The starting design was a 66-residue minibinder set against a flavodoxin from Lactobacillaceae.

Target sequence: MKTLIAFYSWSGTTKRLANKIHKLIPNSDLLEIKVPDSTFSSDMHKTASIYENQKSIHNLPQILNMPNNVNEYDLIVLGSPVWDWGVSSPVMSFIENISNFRGKVAPFYTSVGNSQRFMEFFHDVSGNLNVIQDFDDAHDDLNEWIKEITNDRS

Starting binder: MKVTKGEVEVQSEKSYFELYEYDDGSRQLLGRYKNKEEKIDLTKNGPDEEGFNALMDFVHKHLSLQ

Here is the predicted structure of the unmutated complex.
């Protein structure tokens, strides 16, 4: 099973989890989703305003480092911070850029306390992608989830 | 103690906030919209996204009451 771990991280929390997942899935590729440097601010309130506007007018950031052919992978493990109960705009953009992906997508997300609606939002933006079991860093067992998503028969 | 003050704009309405960060790593967010004010305790040494999400929770709560 050829696996891509793709993620966006603003403050580093999602990146730390992505690195743990990468260690648990041998021979997986790791991709930190990159957007232009000026897309967000280091200030949380400015980043919040930018994100809300991006959603309101559907003006998602460009992904600078899309892989050449995502269909070389069987599984994409896709990570996002929870922003305003939803998917971060770089990950929303990544999802749109993989609309022809034929494999499985396993979402993971990081938050404190406000994760309950993330998968509703994720399903709304993922279209026809084959979305499988998600991992909520706040509540779920990482090792059990890795076993589930890397099992070809599940 | 560090205090950060700012504003966020959603649906052409401005909300204001103050973020208090104490020497022991505890943090509080104060949100203001018109005459409404709410203090929110954040996780000690928690991630910056927690502040982001607490602010947006306050904003949506008060905008939705219109």
């Amino acid at each position: 099973m050829k696996t891509l771990i793709a993620f966006y991280s603003w403050s580093g929390t999602t990146k730390r989890l992505a690195n743990k997942i990468h260690k648990l899935i041998p021979n997986s590729d790791l991709l930190e989703i990159k957007v232009p440097d000026s897309t967000f601010s280091s200030d949380m309130h400015k980043t919040a305003s930018i994100y809300e506007n991006q959603k309101s007018i559907h003006n998602l950031p460009q992904i600078l480092n899309m892989p050449n052919n995502v269909n070389e992978y069987d599984l994409i493990v896709l990570g996002s911070p929870v922003w305003d109960w939803g998917v971060s705009s770089p990950v929303m953009s990544f999802i749109e850029n993989i609309s022809n992906f034929r494999g499985k997508v396993a979402p993971f997300y990081t938050s404190v306390g406000n994760s309950q609606r993330f998968m509703e939002f994720f399903h709304d933006v993922s279209g026809n992608l084959n979305v499988i079991q998600d991992f909520d860093d706040a509540h779920d067992d990482l090792n059990e989830w890795i076993k589930e998503i890397t099992n070809d028969r599940s | 103690m560090k205090v950060t003050k700012g504003e966020v704009e959603v649906q052409s309405e401005k909300s204001y906030f103050e973020l208090y960060e104490y020497d022991d790593g505890s943090r509080q967010l104060l949100g203001r919209y018109k005459n409404k004010e709410e203090k929110i305790d954040l996780t000690k040494n928690g991630p910056d996204e927690e502040g982001f999400n607490a602010l947006m929770d306050f904003v949506h709560k008060h905008l939705s009451l219109q």

All structures and shifts in binding described here were predicted, with none measured in the laboratory.

The binder met the target mainly through its helix, which lay against loops carrying target W10, W83, D84, W85 and V112 and against a helical stretch from target M44 to E52. The binder's first two strands also rested on that stretch, with a backbone hydrogen bond from binder E9 to target S49. Each trial was built on and compared with the reference, the best design up to that point.

## Trial 1: L55M

Binder L55, on the helix, leaned against target H45. Modeled as L55M, the design appeared to bind better, and it became the reference. Methionine kept H45 and also reached target M44, while binder F52 gained contact with M44 and binder F17 lost it. The longer, unbranched chain probably followed this surface more easily.

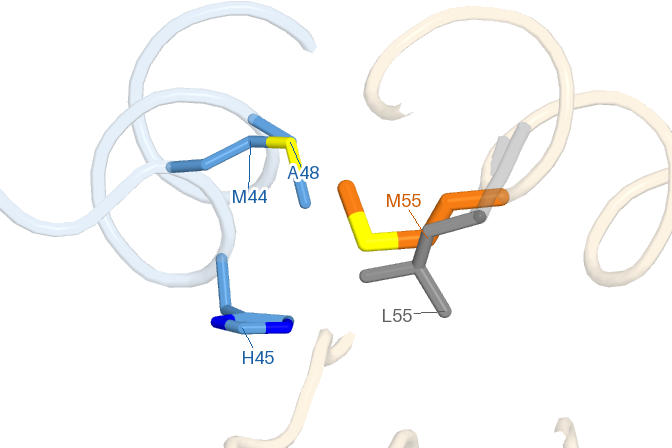
L55M beside target M44, H45 and A48, with the old side chain gray, the new one orange and target residues blue. Each close-up shows one of several predicted models, with close polar atoms joined by dashes; a bond that most other predictions lack is treated as absent in the text.

## Trial 2: D48P

In the reference, D48 sat at the start of the binder helix against target S11. Checked in silico, D48P looked like a wash and was not kept. Proline touched the same serine, and its ring is often tolerated in a helix's first turn.

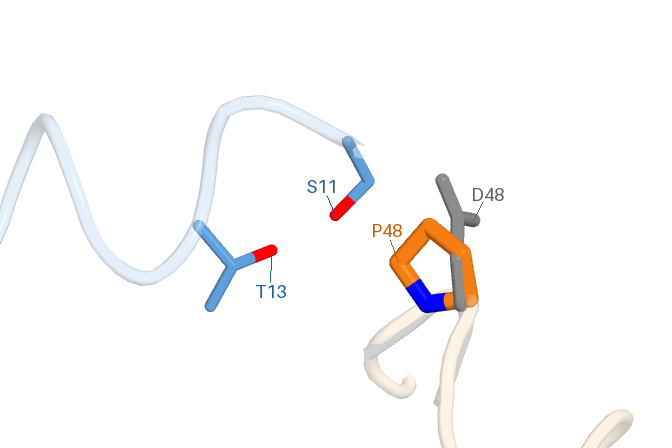
D48P near target S11 and T13.

## Trial 3: Q11N, G51L and H60R

Binder loop residue Q11 had no steady partner, while on the helix G51 grazed target M44 and H60 hydrogen-bonded to target D84. For the variant with Q11N, G51L and H60R, predicted binding improved, and all three changes were carried forward. N11 brushed target S56, L51 still only grazed M44, and R60 formed a salt bridge with D84 while approaching the like charge of target R117. This trial alone could not apportion the credit.

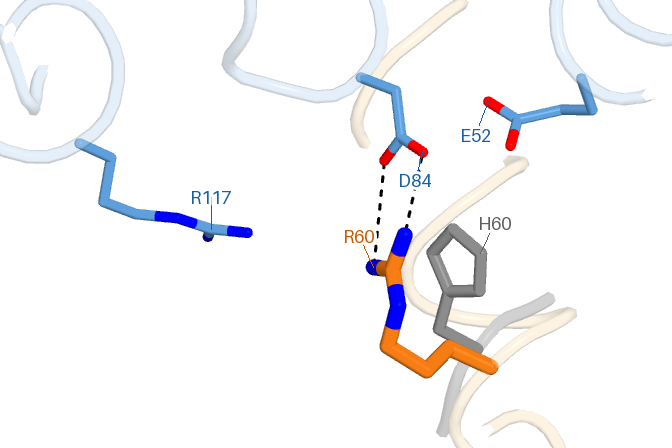
H60R with target E52, D84 and R117.

## Trial 4: E7K, F17N and E49F

On the binder strands, E7 skimmed target H45, K46 and S49, and F17 rested on H45. Binder E49, on the helix, lay against target P81 and V82. The computed verdict on E7K, F17N and E49F together was much worse binding, with no reliable placement of the binder. Losing an aromatic contact or crowding the target loop might have been responsible, but the changes were not separated.

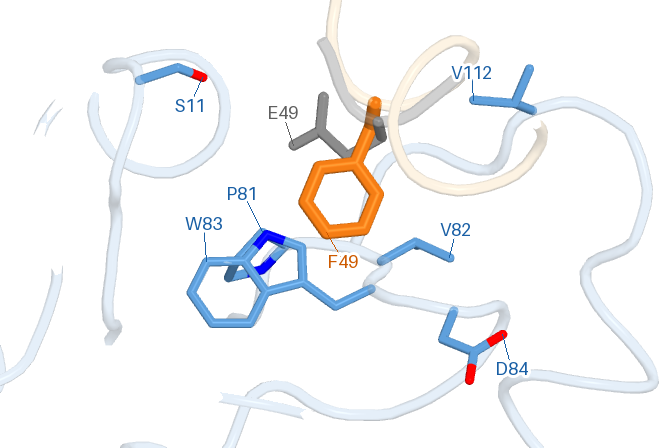
E49F laid onto the earlier design's pose, near target S11, P81, V82 and W83.

## Trial 5: D57L

D57, on the binder helix, lay against target W85 and hydrogen-bonded to it, close to the like charge of target D84. When D57L was modeled, it appeared to impair binding severely. Leucine kept the W85 contact but could not make the hydrogen bond, which was apparently worth more than any relief from charge repulsion.

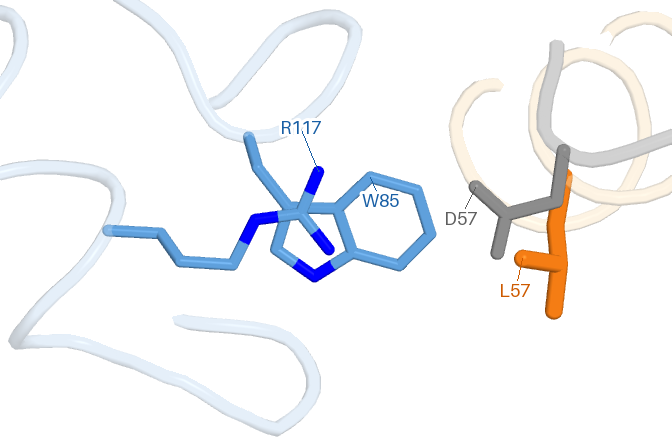
D57L beside target W85 and R117.

## Trial 6: F52L

F52 projected from the binder helix into a pocket lined by target M44, A48, Y51, W83 and D84. In silico, F52L looked like a major downgrade, and no dependable binding pose emerged. Leucine is hydrophobic too, but it probably lacked the size and flat face needed among the target's aromatic rings.

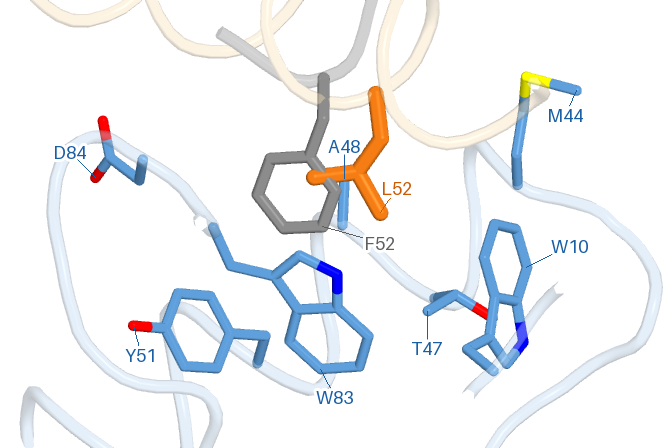
F52L among target M44, A48, Y51 and W83.

## Trial 7: E50M, F52N and N53I

Along the binder helix, E50 touched target V112, F52 filled its pocket, and N53 hydrogen-bonded to the backbone of target D84 and W85. For the variant with E50M, F52N and N53I, predicted binding deteriorated sharply. The binder could not be placed with confidence. Removing both the ring and the neighboring hydrogen-bonding amide was a plausible cause, though no single change could be blamed.

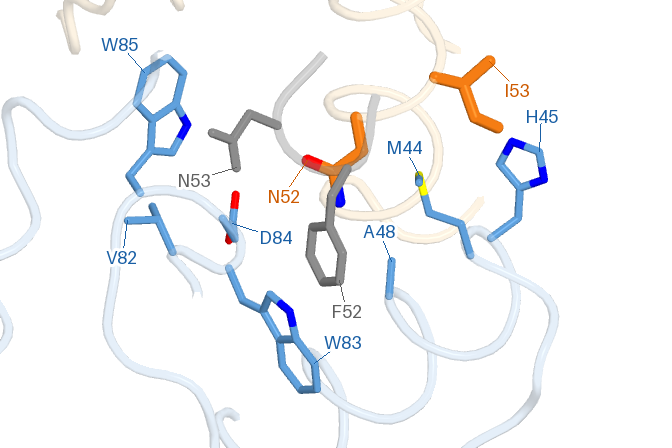
F52N and N53I with target M44, A48, W83, D84 and W85.

## Trial 8: F52Y

F52Y added a hydroxyl to the binder ring that sat against target Y51 and W83. The modeled verdict was far weaker binding, without a trustworthy pose. The pocket may have offered neither room nor a hydrogen-bond partner for the hydroxyl, so keeping an aromatic ring was not enough.

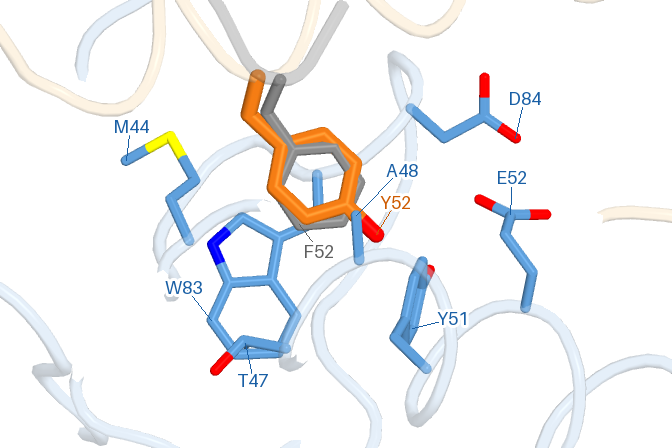
F52Y among target M44, A48, Y51 and W83.

## Trial 9: N53D

N53D put a carboxylate in place of the binder amide that bonded to the backbone of target D84 and W85. In the model this appeared to impair binding greatly, leaving the binder's position uncertain. Aspartate has nearly the shape of asparagine, but its side chain cannot donate a hydrogen bond and would bring negative charge near D84. Either could have accounted for the loss.

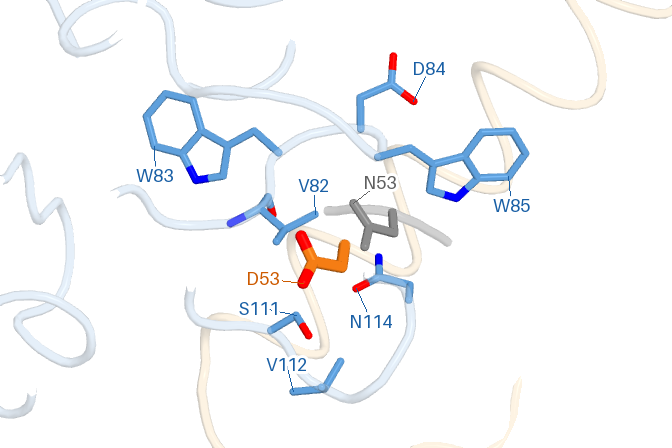
N53D beside target V82, W83, D84, W85 and V112.

## Trial 10: M55R

Binder M55 covered target M44 and H45. Checked computationally, M55R looked like a steep downgrade, with no convincing complex. Arginine is also long and flexible, so the likely trouble was its charged tip, which is costly to shield from water against a methionine.

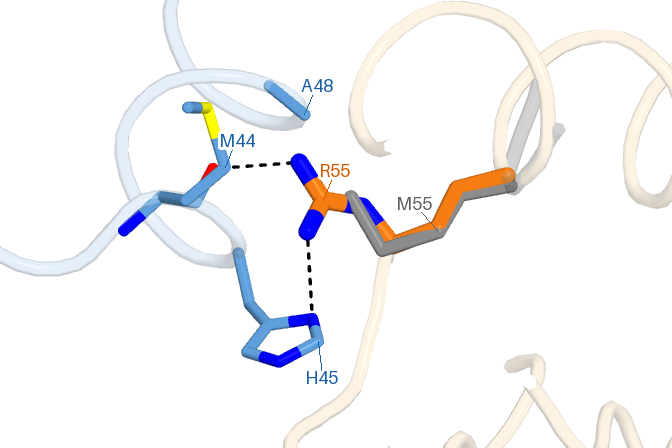
M55R near target M44, H45 and A48.

## Trial 11: F52N

F52N, now on its own, replaced the binder ring held among target M44, A48, Y51 and W83. For this variant, binding was expected to deteriorate badly, and the model gave no reliable arrangement. A small polar amide presumably left the pocket underfilled. This change could have sufficed for the loss in trial 7, although that did not clear its two companions.

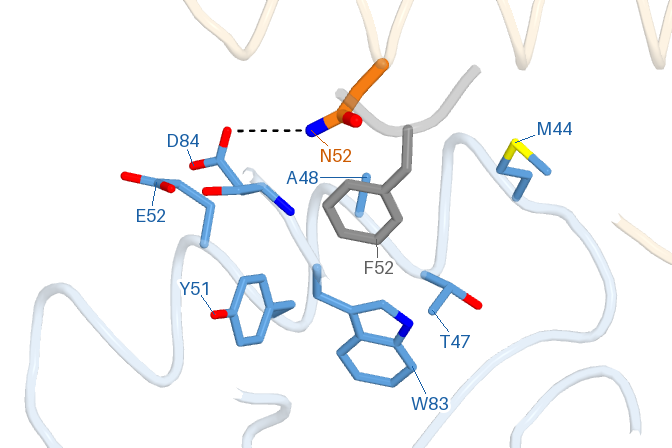
F52N among target M44, A48, Y51 and W83.

## Trial 12: E7Q, V8T and R60Y

On the binder's first strand, E7 lightly touched target H45, K46 and S49, and V8 rested on H45. Binder R60 paired with target D84. The predicted verdict on E7Q, V8T and R60Y was much poorer binding. Q7 and T8 kept the old contacts, whereas Y60 left D84 to lie against target E52 and hydrogen-bond to it. The lost link to D84 was the most visible suspect, but the strand changes could have contributed.

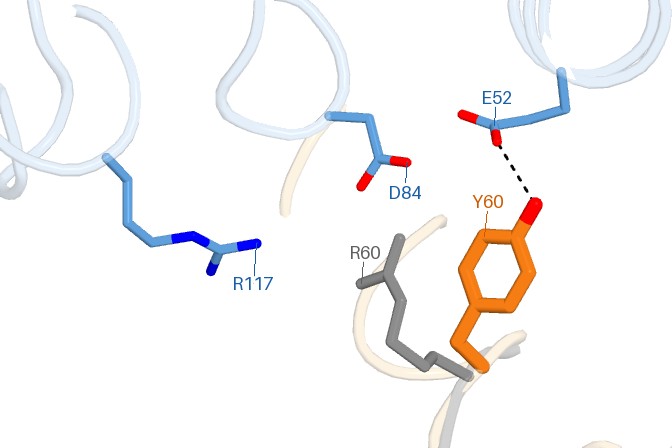
R60Y with target E52, D84 and R117.

## Trial 13: R60H

R60H restored the binder's original histidine in place of the arginine that bridged to target D84 near target R117. As modeled, it appeared to enhance binding, and this variant became the reference. Histidine hydrogen-bonded to D84 and, being mostly neutral, probably avoided repulsion from R117. The gain in trial 3 therefore seemed to belong to Q11N, G51L or both.

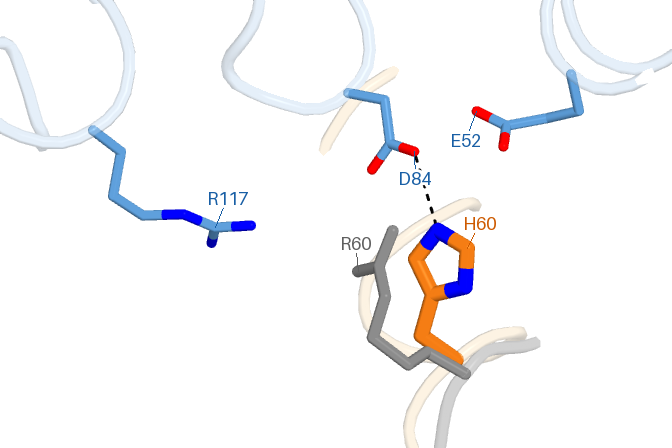
R60H with target E52, D84 and R117.

## Trial 14: G6Y

G6, on the binder's first strand, made only glancing contact with target H45. In silico, G6Y looked like a large step down, and no credible pose remained. So slight a contact explained little, though a bulky ring might have crowded the target or disturbed the binder's own fold.

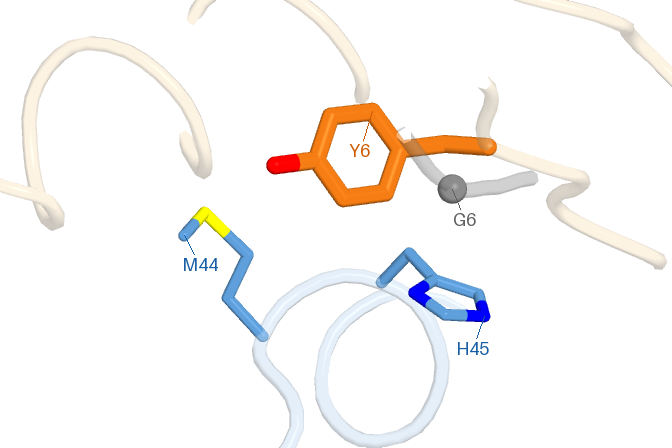
G6Y near target M44 and H45.

## Trial 15: F52T

F52T put a short, branched side chain where the binder ring had spanned the pocket from target M44 to W83. For this variant, computed binding fell steeply, and the placement was again unreliable. Threonine probably left much of the pocket empty, and it also tends to suit helices poorly.

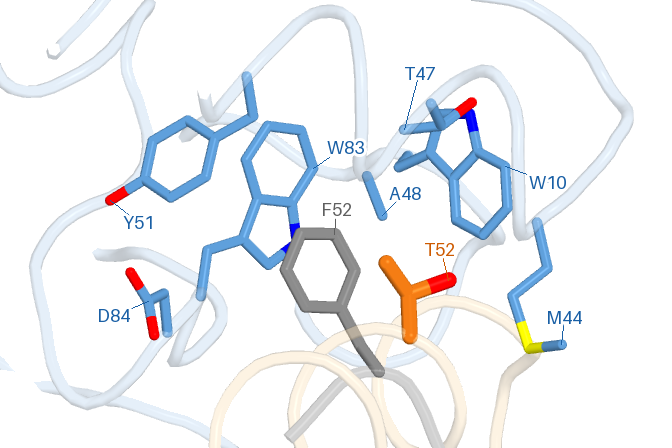
F52T among target M44, A48, Y51 and W83.

## Trial 16: D48P, M55I and D57E

In the reference, binder D48 touched target S11 and M44, and binder M55 covered target M44 and H45. Binder D57 bonded to target W85 and now also formed a salt bridge with target R117. The modeled verdict on D48P, M55I and D57E was far worse binding. P48 kept only S11 and I55 kept both partners, but E57 merely brushed W85 and R117. Glutamate's extra carbon may have misplaced the carboxylate, consistent with the cost of losing the W85 bond in trial 5, though D57E was not tested alone.

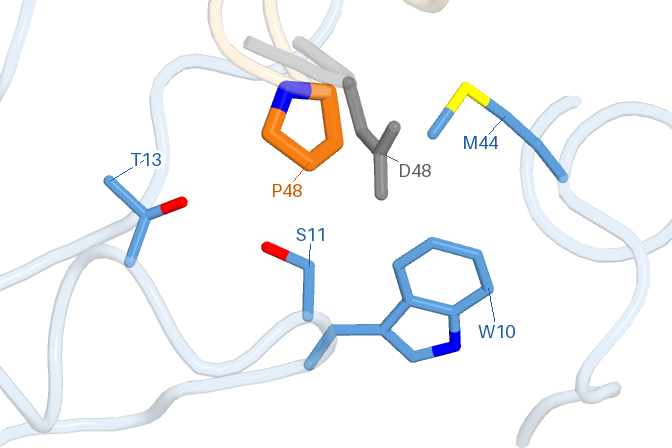
D48P near target W10, S11, T13 and M44.

## Trial 17: F52Y, N53D and H60K

Binder F52 occupied the pocket, N53 held the backbone of target D84 and W85, and H60 hydrogen-bonded to D84. Modeled together, F52Y, N53D and H60K appeared to impair binding heavily, with no well-defined complex. The first two had each been damaging alone, so the result said little about lysine at position 60.

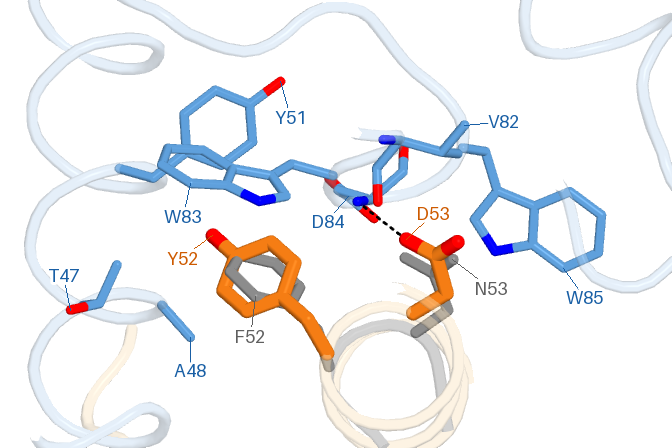
F52Y and N53D with target A48, Y51, W83, D84 and W85.

## What this target wants from a binder

The best design came from trial 13. It carried Q11N, G51L and L55M, had a confidently modeled interface, and was predicted to bind far better than the start.

Final binder: MKVTKGEVEVNSEKSYFELYEYDDGSRQLLGRYKNKEEKIDLTKNGPDEELFNAMMDFVHKHLSLQ

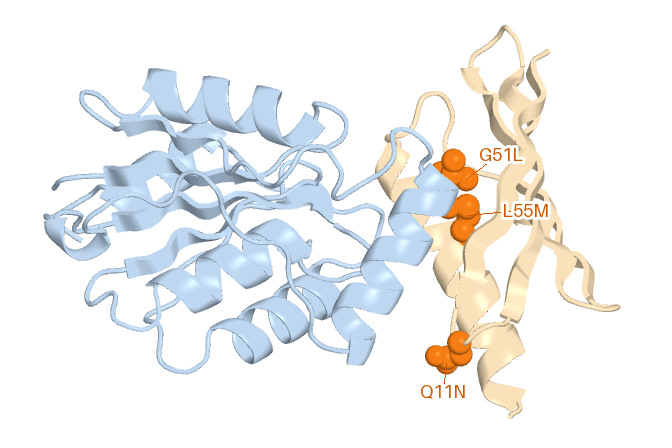
The final complex, with the target pale blue, the binder pale orange and side chains that differ from the start as orange spheres.

The predictions favored a binder helix with phenylalanine at 52, filling the pocket formed by target M44, A48, Y51 and W83. Beside it they preferred methionine at 55, over target M44 and H45. Leucine at 51 also lay against M44 in the final model, although its benefit was never separated from that of asparagine at 11.

Along the target's D84 and W85 loop, the predictions favored closely matched polar groups on the binder: asparagine at 53 for the backbone, aspartate at 57 for W85 and nearby R117, and histidine rather than arginine at 60 for D84. They disfavored a smaller or more polar residue at 52, a negative charge at 53, arginine at 55, leucine at 57, and a bulky ring in place of the glycine at 6.